# Fitting a nanobody to a bacterial SCP2 domain

The target is a bacterial SCP2 domain-containing protein: MSELTARDVIMRMPEAFQPDKAQGVNATIQYSLTGEGGGDWYIVIAEGTCSVHEGRAEKADVTLTMDARDFVDIATGKLDAMKAFMSGKLKVSGNMMLATRLTSFFRMG

The starting binder is a 115-residue nanobody: QVQLQESGGGLVQAGGSLRLSCAASGSISSSYPMTWYRQAPGKQREWVATMLSSGTTGYASSVEGRFTLSRDNAKNTVYLQMNSLKPEDTAVYYCNLRQGARQYWGQGTQVTVSS

A model of the two together, with the target as the first chain:
């Protein structure tokens, strides 16, 4: 009866962050989540740390646009990110190489 | 361990065709997506096309209708047929295989399209 929300997932990303997987990464990732439970958040990865911020960054290295429910499904492994991208459910603007690595920076579970 | 070897690059005049190959080795299953990316000088590497294990394909809008993926499962190889080539297609083309969170990359093959 807990329905995991996009906010729940995003706000816990710093706890799930794996600094050893993101060595040398300094980047701002904008999440533009649409639909019910959506909103704008960005995360900043710098010097082995990860912080989350509500709203829109002035400059983002990559912007991910998707329905908030699809975001939760990707984060929980219910929807494959590449399938979502190919079907248009996930739109990527900016640094595509960084986007392909994002799931590896964060612990699942 | 997966090793990827691209081949088929070269110099071609605009309007011409090339076929790239990406042969995978090692102990992989046919269940993993194989993707082509390209990188032009001074630009970020960009997505070109992906074949999922199911055989479903997707293409970047800049190449759709001109590029076609195919697969030979017996040879563990994915092909990228590139028709109606433009100077804008000039880049190093890289093959990628995604196994969960792990990615494997080939060394790239140069494609040069002259006018």
């Amino acid at each position: 009866m807990s329905e995991l929300t996009a906010r729940d997932v995003i706000m816990r990303m710093p706890e799930a962050f794996q600094p050893d997987k993101a060595q040398g990464v300094n980047a701002t990732i904008q999440y533009s989540l649409t639909g019910e439970g959506g909103g704008d958040w960005y995360i900043v990865i710098a010097e082995g740390t990860c912080s989350v911020h509500e709203g829109r960054a002035e400059k983002a290295d990559v912007t991910l646009t998707m329905d908030a429910r699809d975001f939760v499904d990707i984060a929980t492994g219910k929807l494959d990110a590449m399938k979502a991208f190919m079907s248009g459910k996930l739109k990527v603007s900016g640094n595509m190489m960084l986007a392909t690595r994002l799931t590896s920076f964060f612990r699942m579970g | 361990q997966v090793q990827l070897q691209e081949s088929g690059g070269g110099l071609v005049q605009a309007g011409g065709s090339l076929r790239l190959s990406c042969a995978a080795s090692g102990s992989i299953s046919s269940s993993y997506p194989m993707t082509w990316y390209r990188q032009a000088p001074g630009k970020q590497r960009e997505w070109v096309a992906t074949m999922l294990s199911s055989g479903t394909t997707g293409y970047a809008s800049s190449v759709e209708g001109r590029f076609t993926l195919s697969r030979d499962n017996a040879k563990n190889t994915v092909y990228l047929q590139m028709n109606s080539l433009k100077p804008e297609d000039t880049a190093v083309y890289y093959c990628n295989l995604r196994q969960g969170a792990r990615q494997y990359w080939g060394q790239g093959t140069q494609v040069t399209v002259s006018s």

The site is mostly helical and rich in methionine. The binder's W47, T50 and L52 cover a target patch made of M82, K83, F85 and M86. Its framework residues Y37, R45 and W105 surround target M97, while CDR3 reaches target T100 and S104. Numbering runs sequentially along each chain, without an antibody scheme.

All structures and binding effects here come from computation, not measurement. Each variant is built on the baseline, the best design so far, and compared with it.

## Around M82 and T100

The first variant combines L52F and Q103R. In the baseline, L52 rests against target K83 and M86, and Q103 hydrogen-bonds to target T100. Following these substitutions, the target is predicted to be bound far more weakly. No reliable pose emerges. Crowding by the ring or disruption of the hydrogen bonds could be responsible.

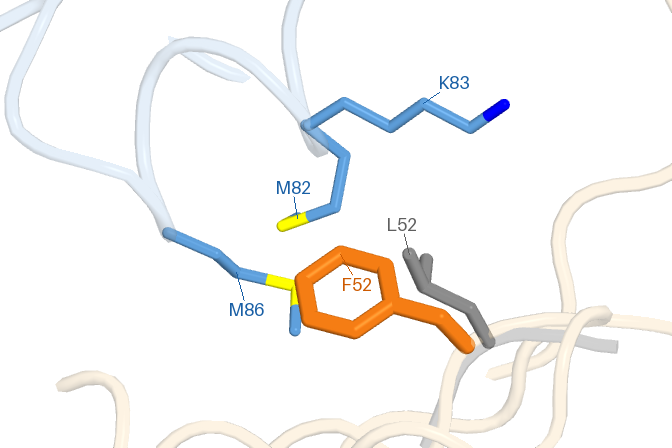
L52F laid onto the baseline pose by target M82, K83 and M86, with the old side chain gray, the new one orange and target residues blue. Here and below, any dashes link polar atoms that lie close in one sampled model; only those that persist from model to model count as bonds in the text.

T35G removes a CDR1 side chain that only grazes target M82. The binder bearing it is predicted to engage the target far less tightly, and its placement is uncertain. So light a contact does not explain the loss; the threonine may support the binder's own structure.

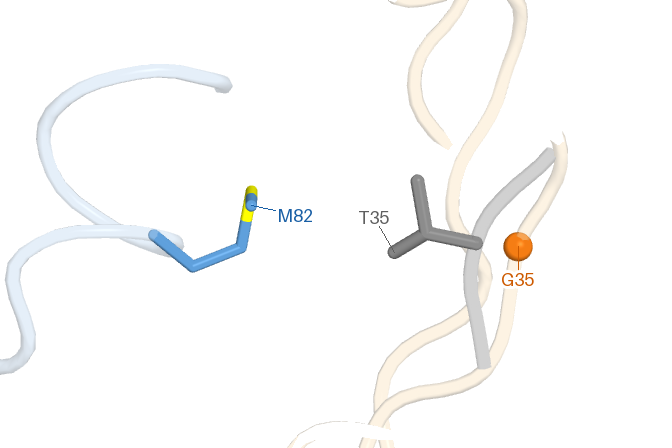
T35G laid onto the baseline pose by target M82.

R98A shortens a CDR3 arginine that lies against target T100 and hydrogen-bonds to its backbone. With this substitution, predicted binding is compromised. Alanine makes no lasting contact, probably because it cannot reach.

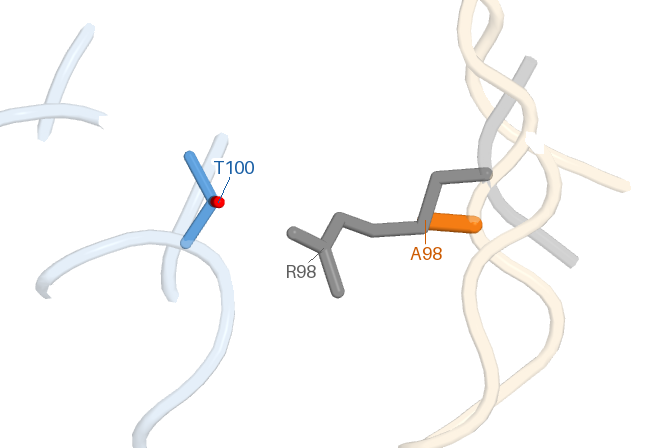
R98A beside target T100.

## The edges of the site

S54D and A101D add two negative charges. In CDR2, S54 has no consistent target contact; in CDR3, A101 sits against target S104. The pair is predicted to make the binder more potent at binding, and it becomes the baseline. D54 forms a salt bridge with target K83, and D101 with target K21. Complementing these lysines plausibly helps, though neither substitution can be credited alone.

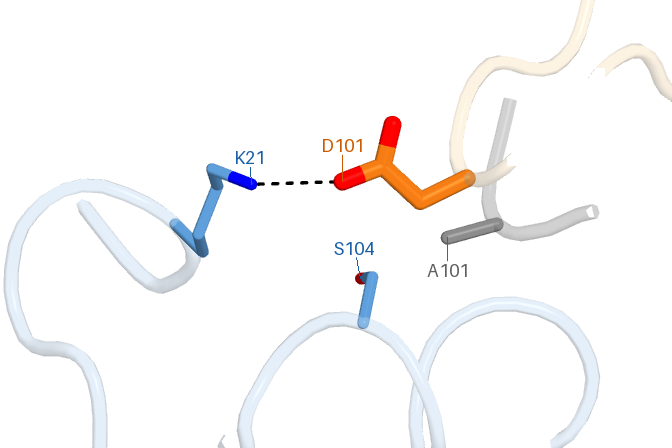
A101D with target K21 and S104.

## CDR2 over M86, CDR3 over T100

G58V adds a branched side chain where CDR2 just brushes target M86. The modelled result is severely impaired binding, without a dependable pose. Valine may not fit, or the backbone may need glycine's conformational freedom.

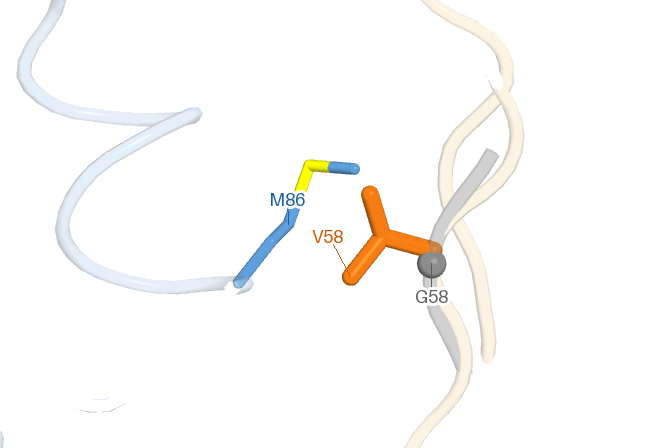
G58V laid onto the baseline pose by target M86.

T50S takes a methyl group from a CDR2 residue touching target M82 and M86. After this change, the target is expected to be bound about as well, so the baseline stays. Serine keeps the M86 contact and gives up M82, suggesting that the methyl is dispensable.

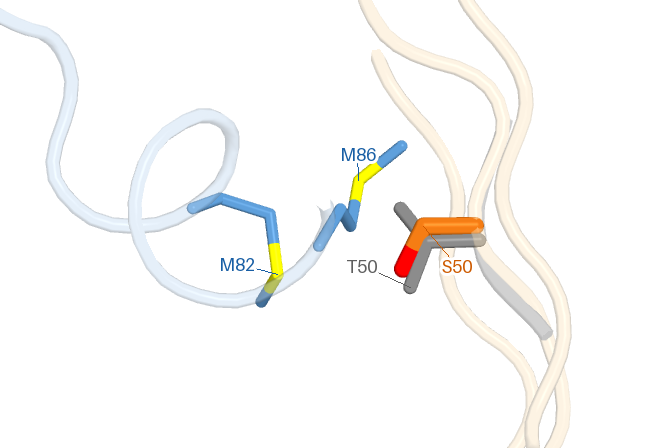
T50S with target M82 and M86.

T57D and R98L alter a residue that skims target M86 and the arginine bonded to target T100's backbone. This variant is predicted to hold the target less tightly. D57 remains peripheral, L98 makes no stable contact, and binder Y37 loses its packing against target M96. Lost reach at 98 would echo the alanine result, but the aspartate may contribute too.

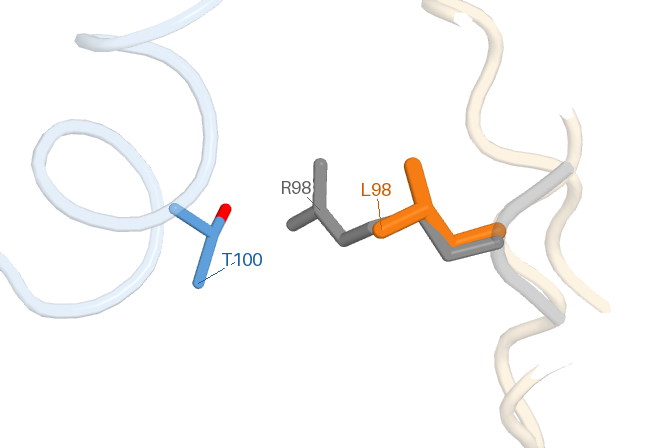
R98L beside target T100.

D54W replaces the salt-bridge partner of target K83 with a large aromatic residue. If it were made, binding would probably be badly compromised. The binder no longer settles into a convincing pose, perhaps because it both loses the charge and gains bulk.

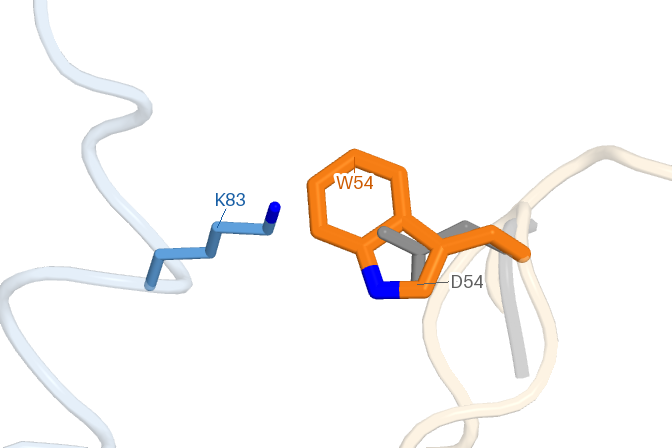
D54W laid onto the baseline pose by target K83.

R98F puts a ring in place of the arginine that bonds to target T100's backbone. It is predicted to leave the binder about equally potent, and is not kept. F98 packs against T100, while binder Q103 loses its own bond to that backbone. Contact with T100 seems to matter more than positive charge: phenylalanine maintains it, where alanine and leucine do not.

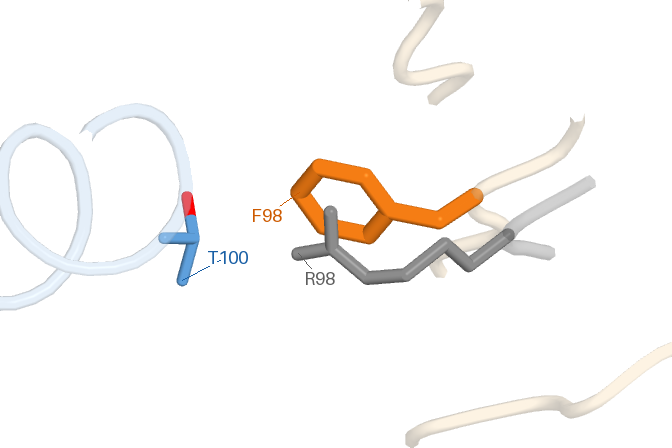
R98F beside target T100.

D54E lengthens the acid paired with target K83, and G58V again replaces the glycine near target M86. The calculations give greatly impaired binding and no trustworthy pose. G58V does this alone, so the variant says little about glutamate.

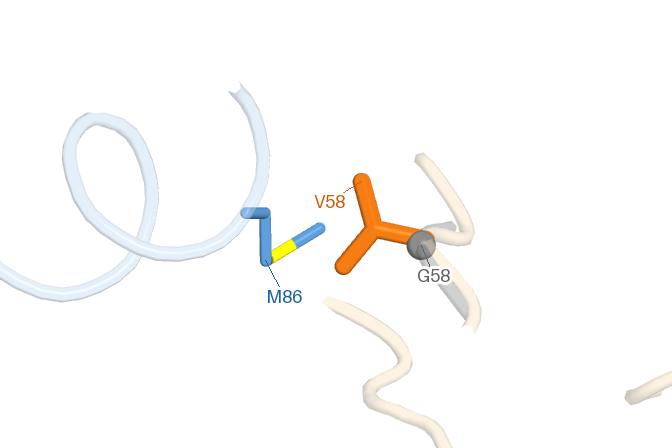
G58V laid onto the baseline pose by target M86.

## CDR1 and the neighboring loops

P33H changes a CDR1 proline that has no regular contact with the target. Following this substitution, the target is predicted to be bound better, and the variant becomes the baseline. H33 hydrogen-bonds to target D80 and packs against D80 and M82. Histidine offers both a polar group and a flat ring, which likely suits an acid beside a methionine. The gain comes even though the salt bridges from binder D54 and D101 both disappear.

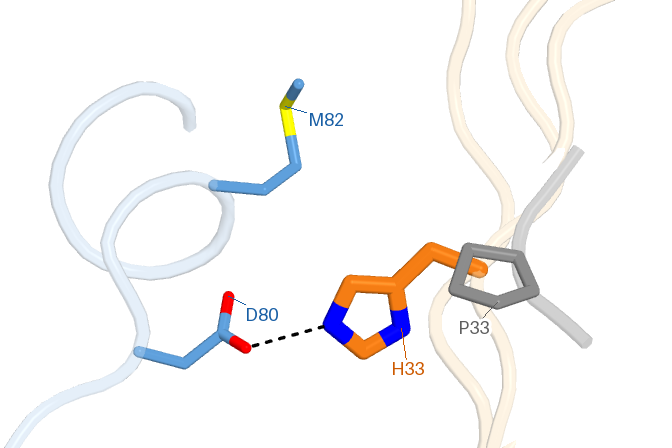
P33H with target D80 and M82.

T50N introduces an amide where threonine meets target M82 and M86. The resulting binder is expected to engage the target much less tightly, with no well-defined pose. Since serine is tolerated, the trouble may be a larger polar group pressed between methionines.

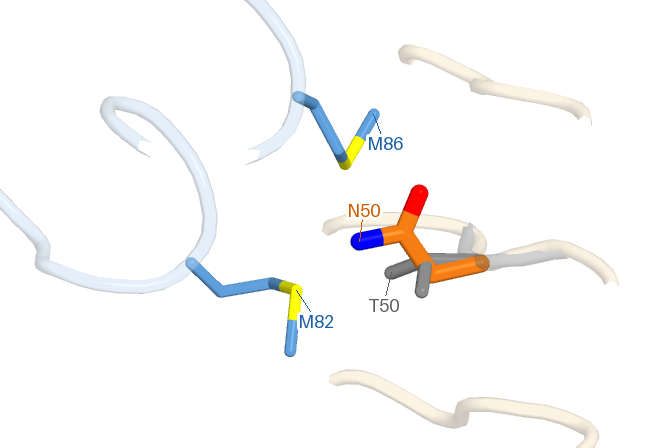
T50N laid onto the baseline pose by target M82 and M86.

D54E returns, paired with Q103Y. Here D54 only grazes target K83, while Q103 packs against target T100 and hydrogen-bonds to its backbone and side chain. Were both changes made, binding would probably suffer greatly. Yet E54 forms a salt bridge with K83, and Y103 keeps the backbone bond and packs against target T100 and R101. The bond to T100's side chain is lost, but the contacts do not readily explain so large a drop.

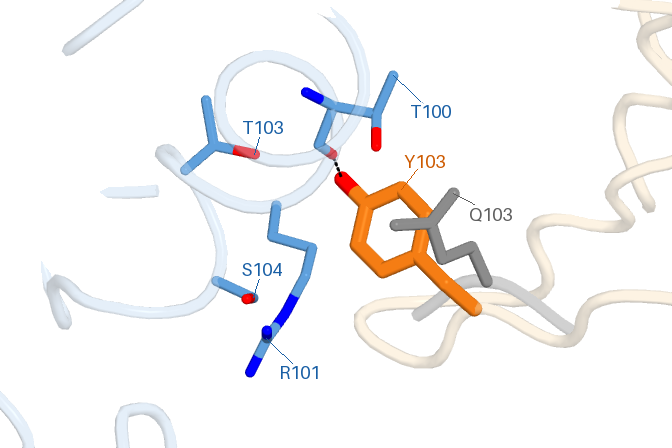
Q103Y with target T100, R101, T103 and S104.

S31F enlarges a CDR1 residue with no sustained target contact. Predicted potency is about the same, and the baseline stands. The ring finds no partner either, presumably because it lies too far away.

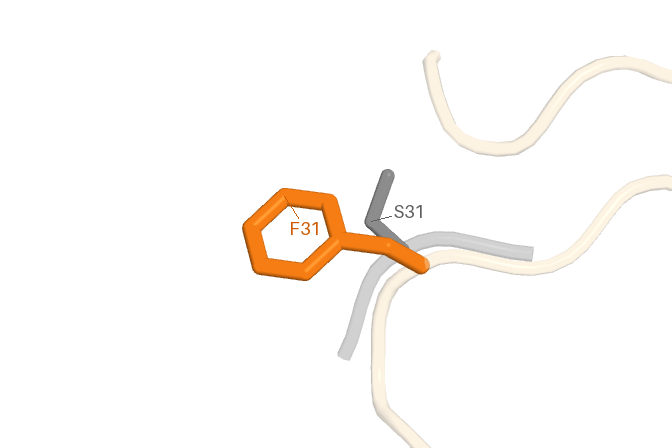
S31F, with no target residue close enough to be drawn.

## CDR2 against M82, K83 and M86

L52Y places an aromatic ring where leucine now touches target M82, K83 and M86. The model indicates sharply impaired binding and an unresolved pose. This single substitution suggests there is little spare room at 52, which would also fit the earlier phenylalanine variant.

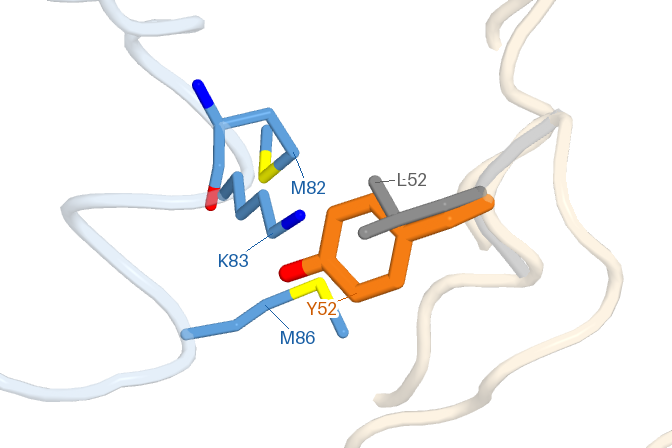
L52Y laid onto the baseline pose by target M82, K83 and M86.

T50I and R102W replace the threonine on target M82 and M86 and a CDR3 arginine near the like charge of target K21. With both, the target is predicted to be bound far worse, and no firm pose is found. Isoleucine may overfill position 50, as asparagine might, but the tryptophan's effect cannot be separated out.

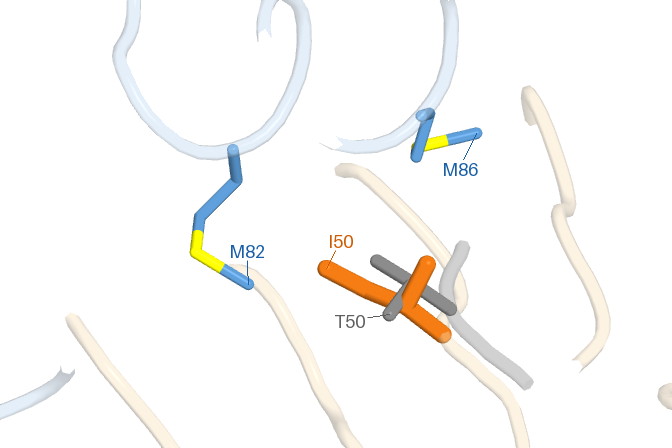
T50I laid onto the baseline pose by target M82 and M86.

L52R and G58V change the leucine on target M82, K83 and M86 and the glycine near M86. This binder is modelled to engage the target far less tightly, without a credible pose. Arginine could crowd or repel K83, although G58V alone is enough to account for the result.

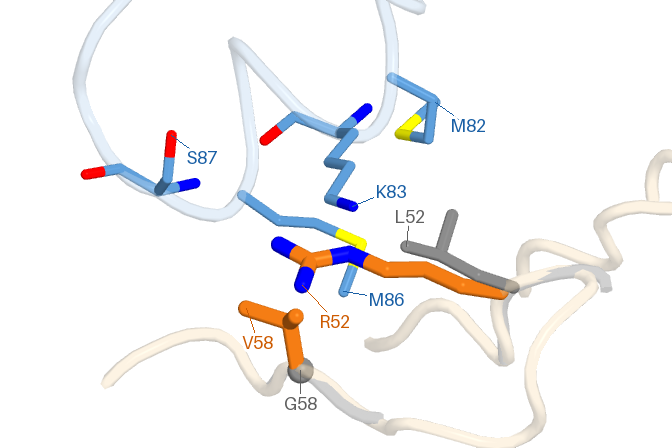
L52R and G58V laid onto the baseline pose by target M82, K83, M86 and S87.

L52S shrinks that same leucine, which touches all three of target M82, K83 and M86. If it were made, binding would probably improve, and the variant becomes the baseline. S52 only lightly touches K83 and M86, but its neighbors gain: binder H33 and T56 pack against K83, and D54 recovers its salt bridge. Removing bulk seems to let K83 settle among them, consistent with the poor showing of every variant with a larger residue here.

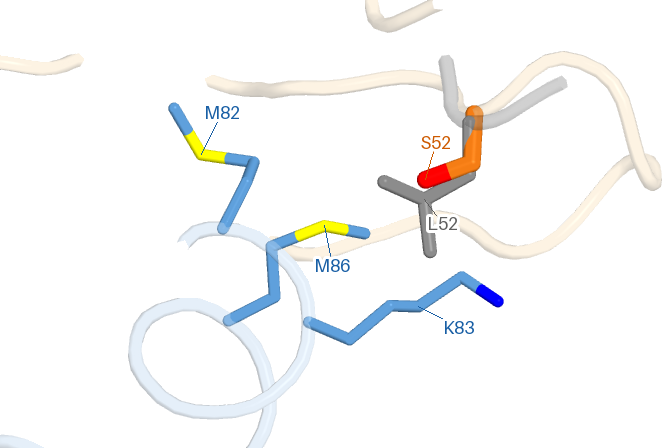
L52S with target M82, K83 and M86.

## The whole interface

The best design carries P33H, L52S, S54D and A101D. It is predicted to bind far better than the starting nanobody, with a confidently modelled interface.

Its sequence is: QVQLQESGGGLVQAGGSLRLSCAASGSISSSYHMTWYRQAPGKQREWVATMSSDGTTGYASSVEGRFTLSRDNAKNTVYLQMNSLKPEDTAVYYCNLRQGDRQYWGQGTQVTVSS

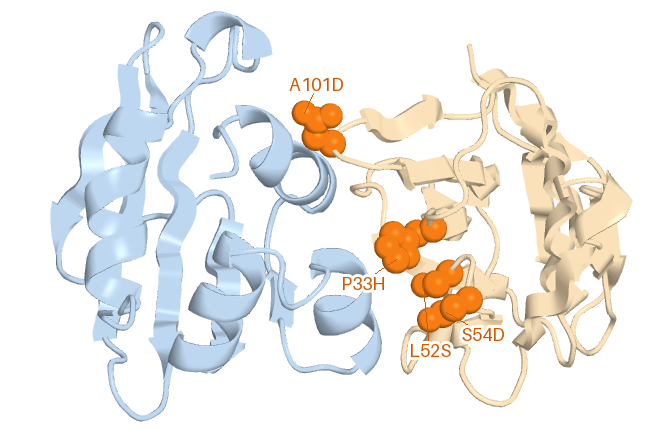
The final complex, with the target pale blue, the binder pale orange and side chains that differ from the start as orange spheres.

The predictions favor a hydrophobic center with polar partners around it. Binder W47 covers target F85 and M86, while Y37, R45 and W105 enclose target M97, though none of these framework residues is varied here.

Around target D80 through M86, they favor histidine at binder position 33, threonine or serine at 50, a small residue at 52 and glycine at 58. Aspartate at 54 pairs with target K83, which binder T56 also touches.

In CDR3, position 98 appears to need a side chain that reaches target T100, such as arginine or phenylalanine. Glutamine at 103 hydrogen-bonds to T100 and is worth keeping, although its replacements are only tested in pairs. D101 ends up against target S104, with its individual benefit unknown.

The changes to avoid are extra bulk at binder positions 50, 52 and 58, tryptophan at 54 and glycine at 35. Above all, the predictions favor leaving target K83 and the nearby methionines room to fit.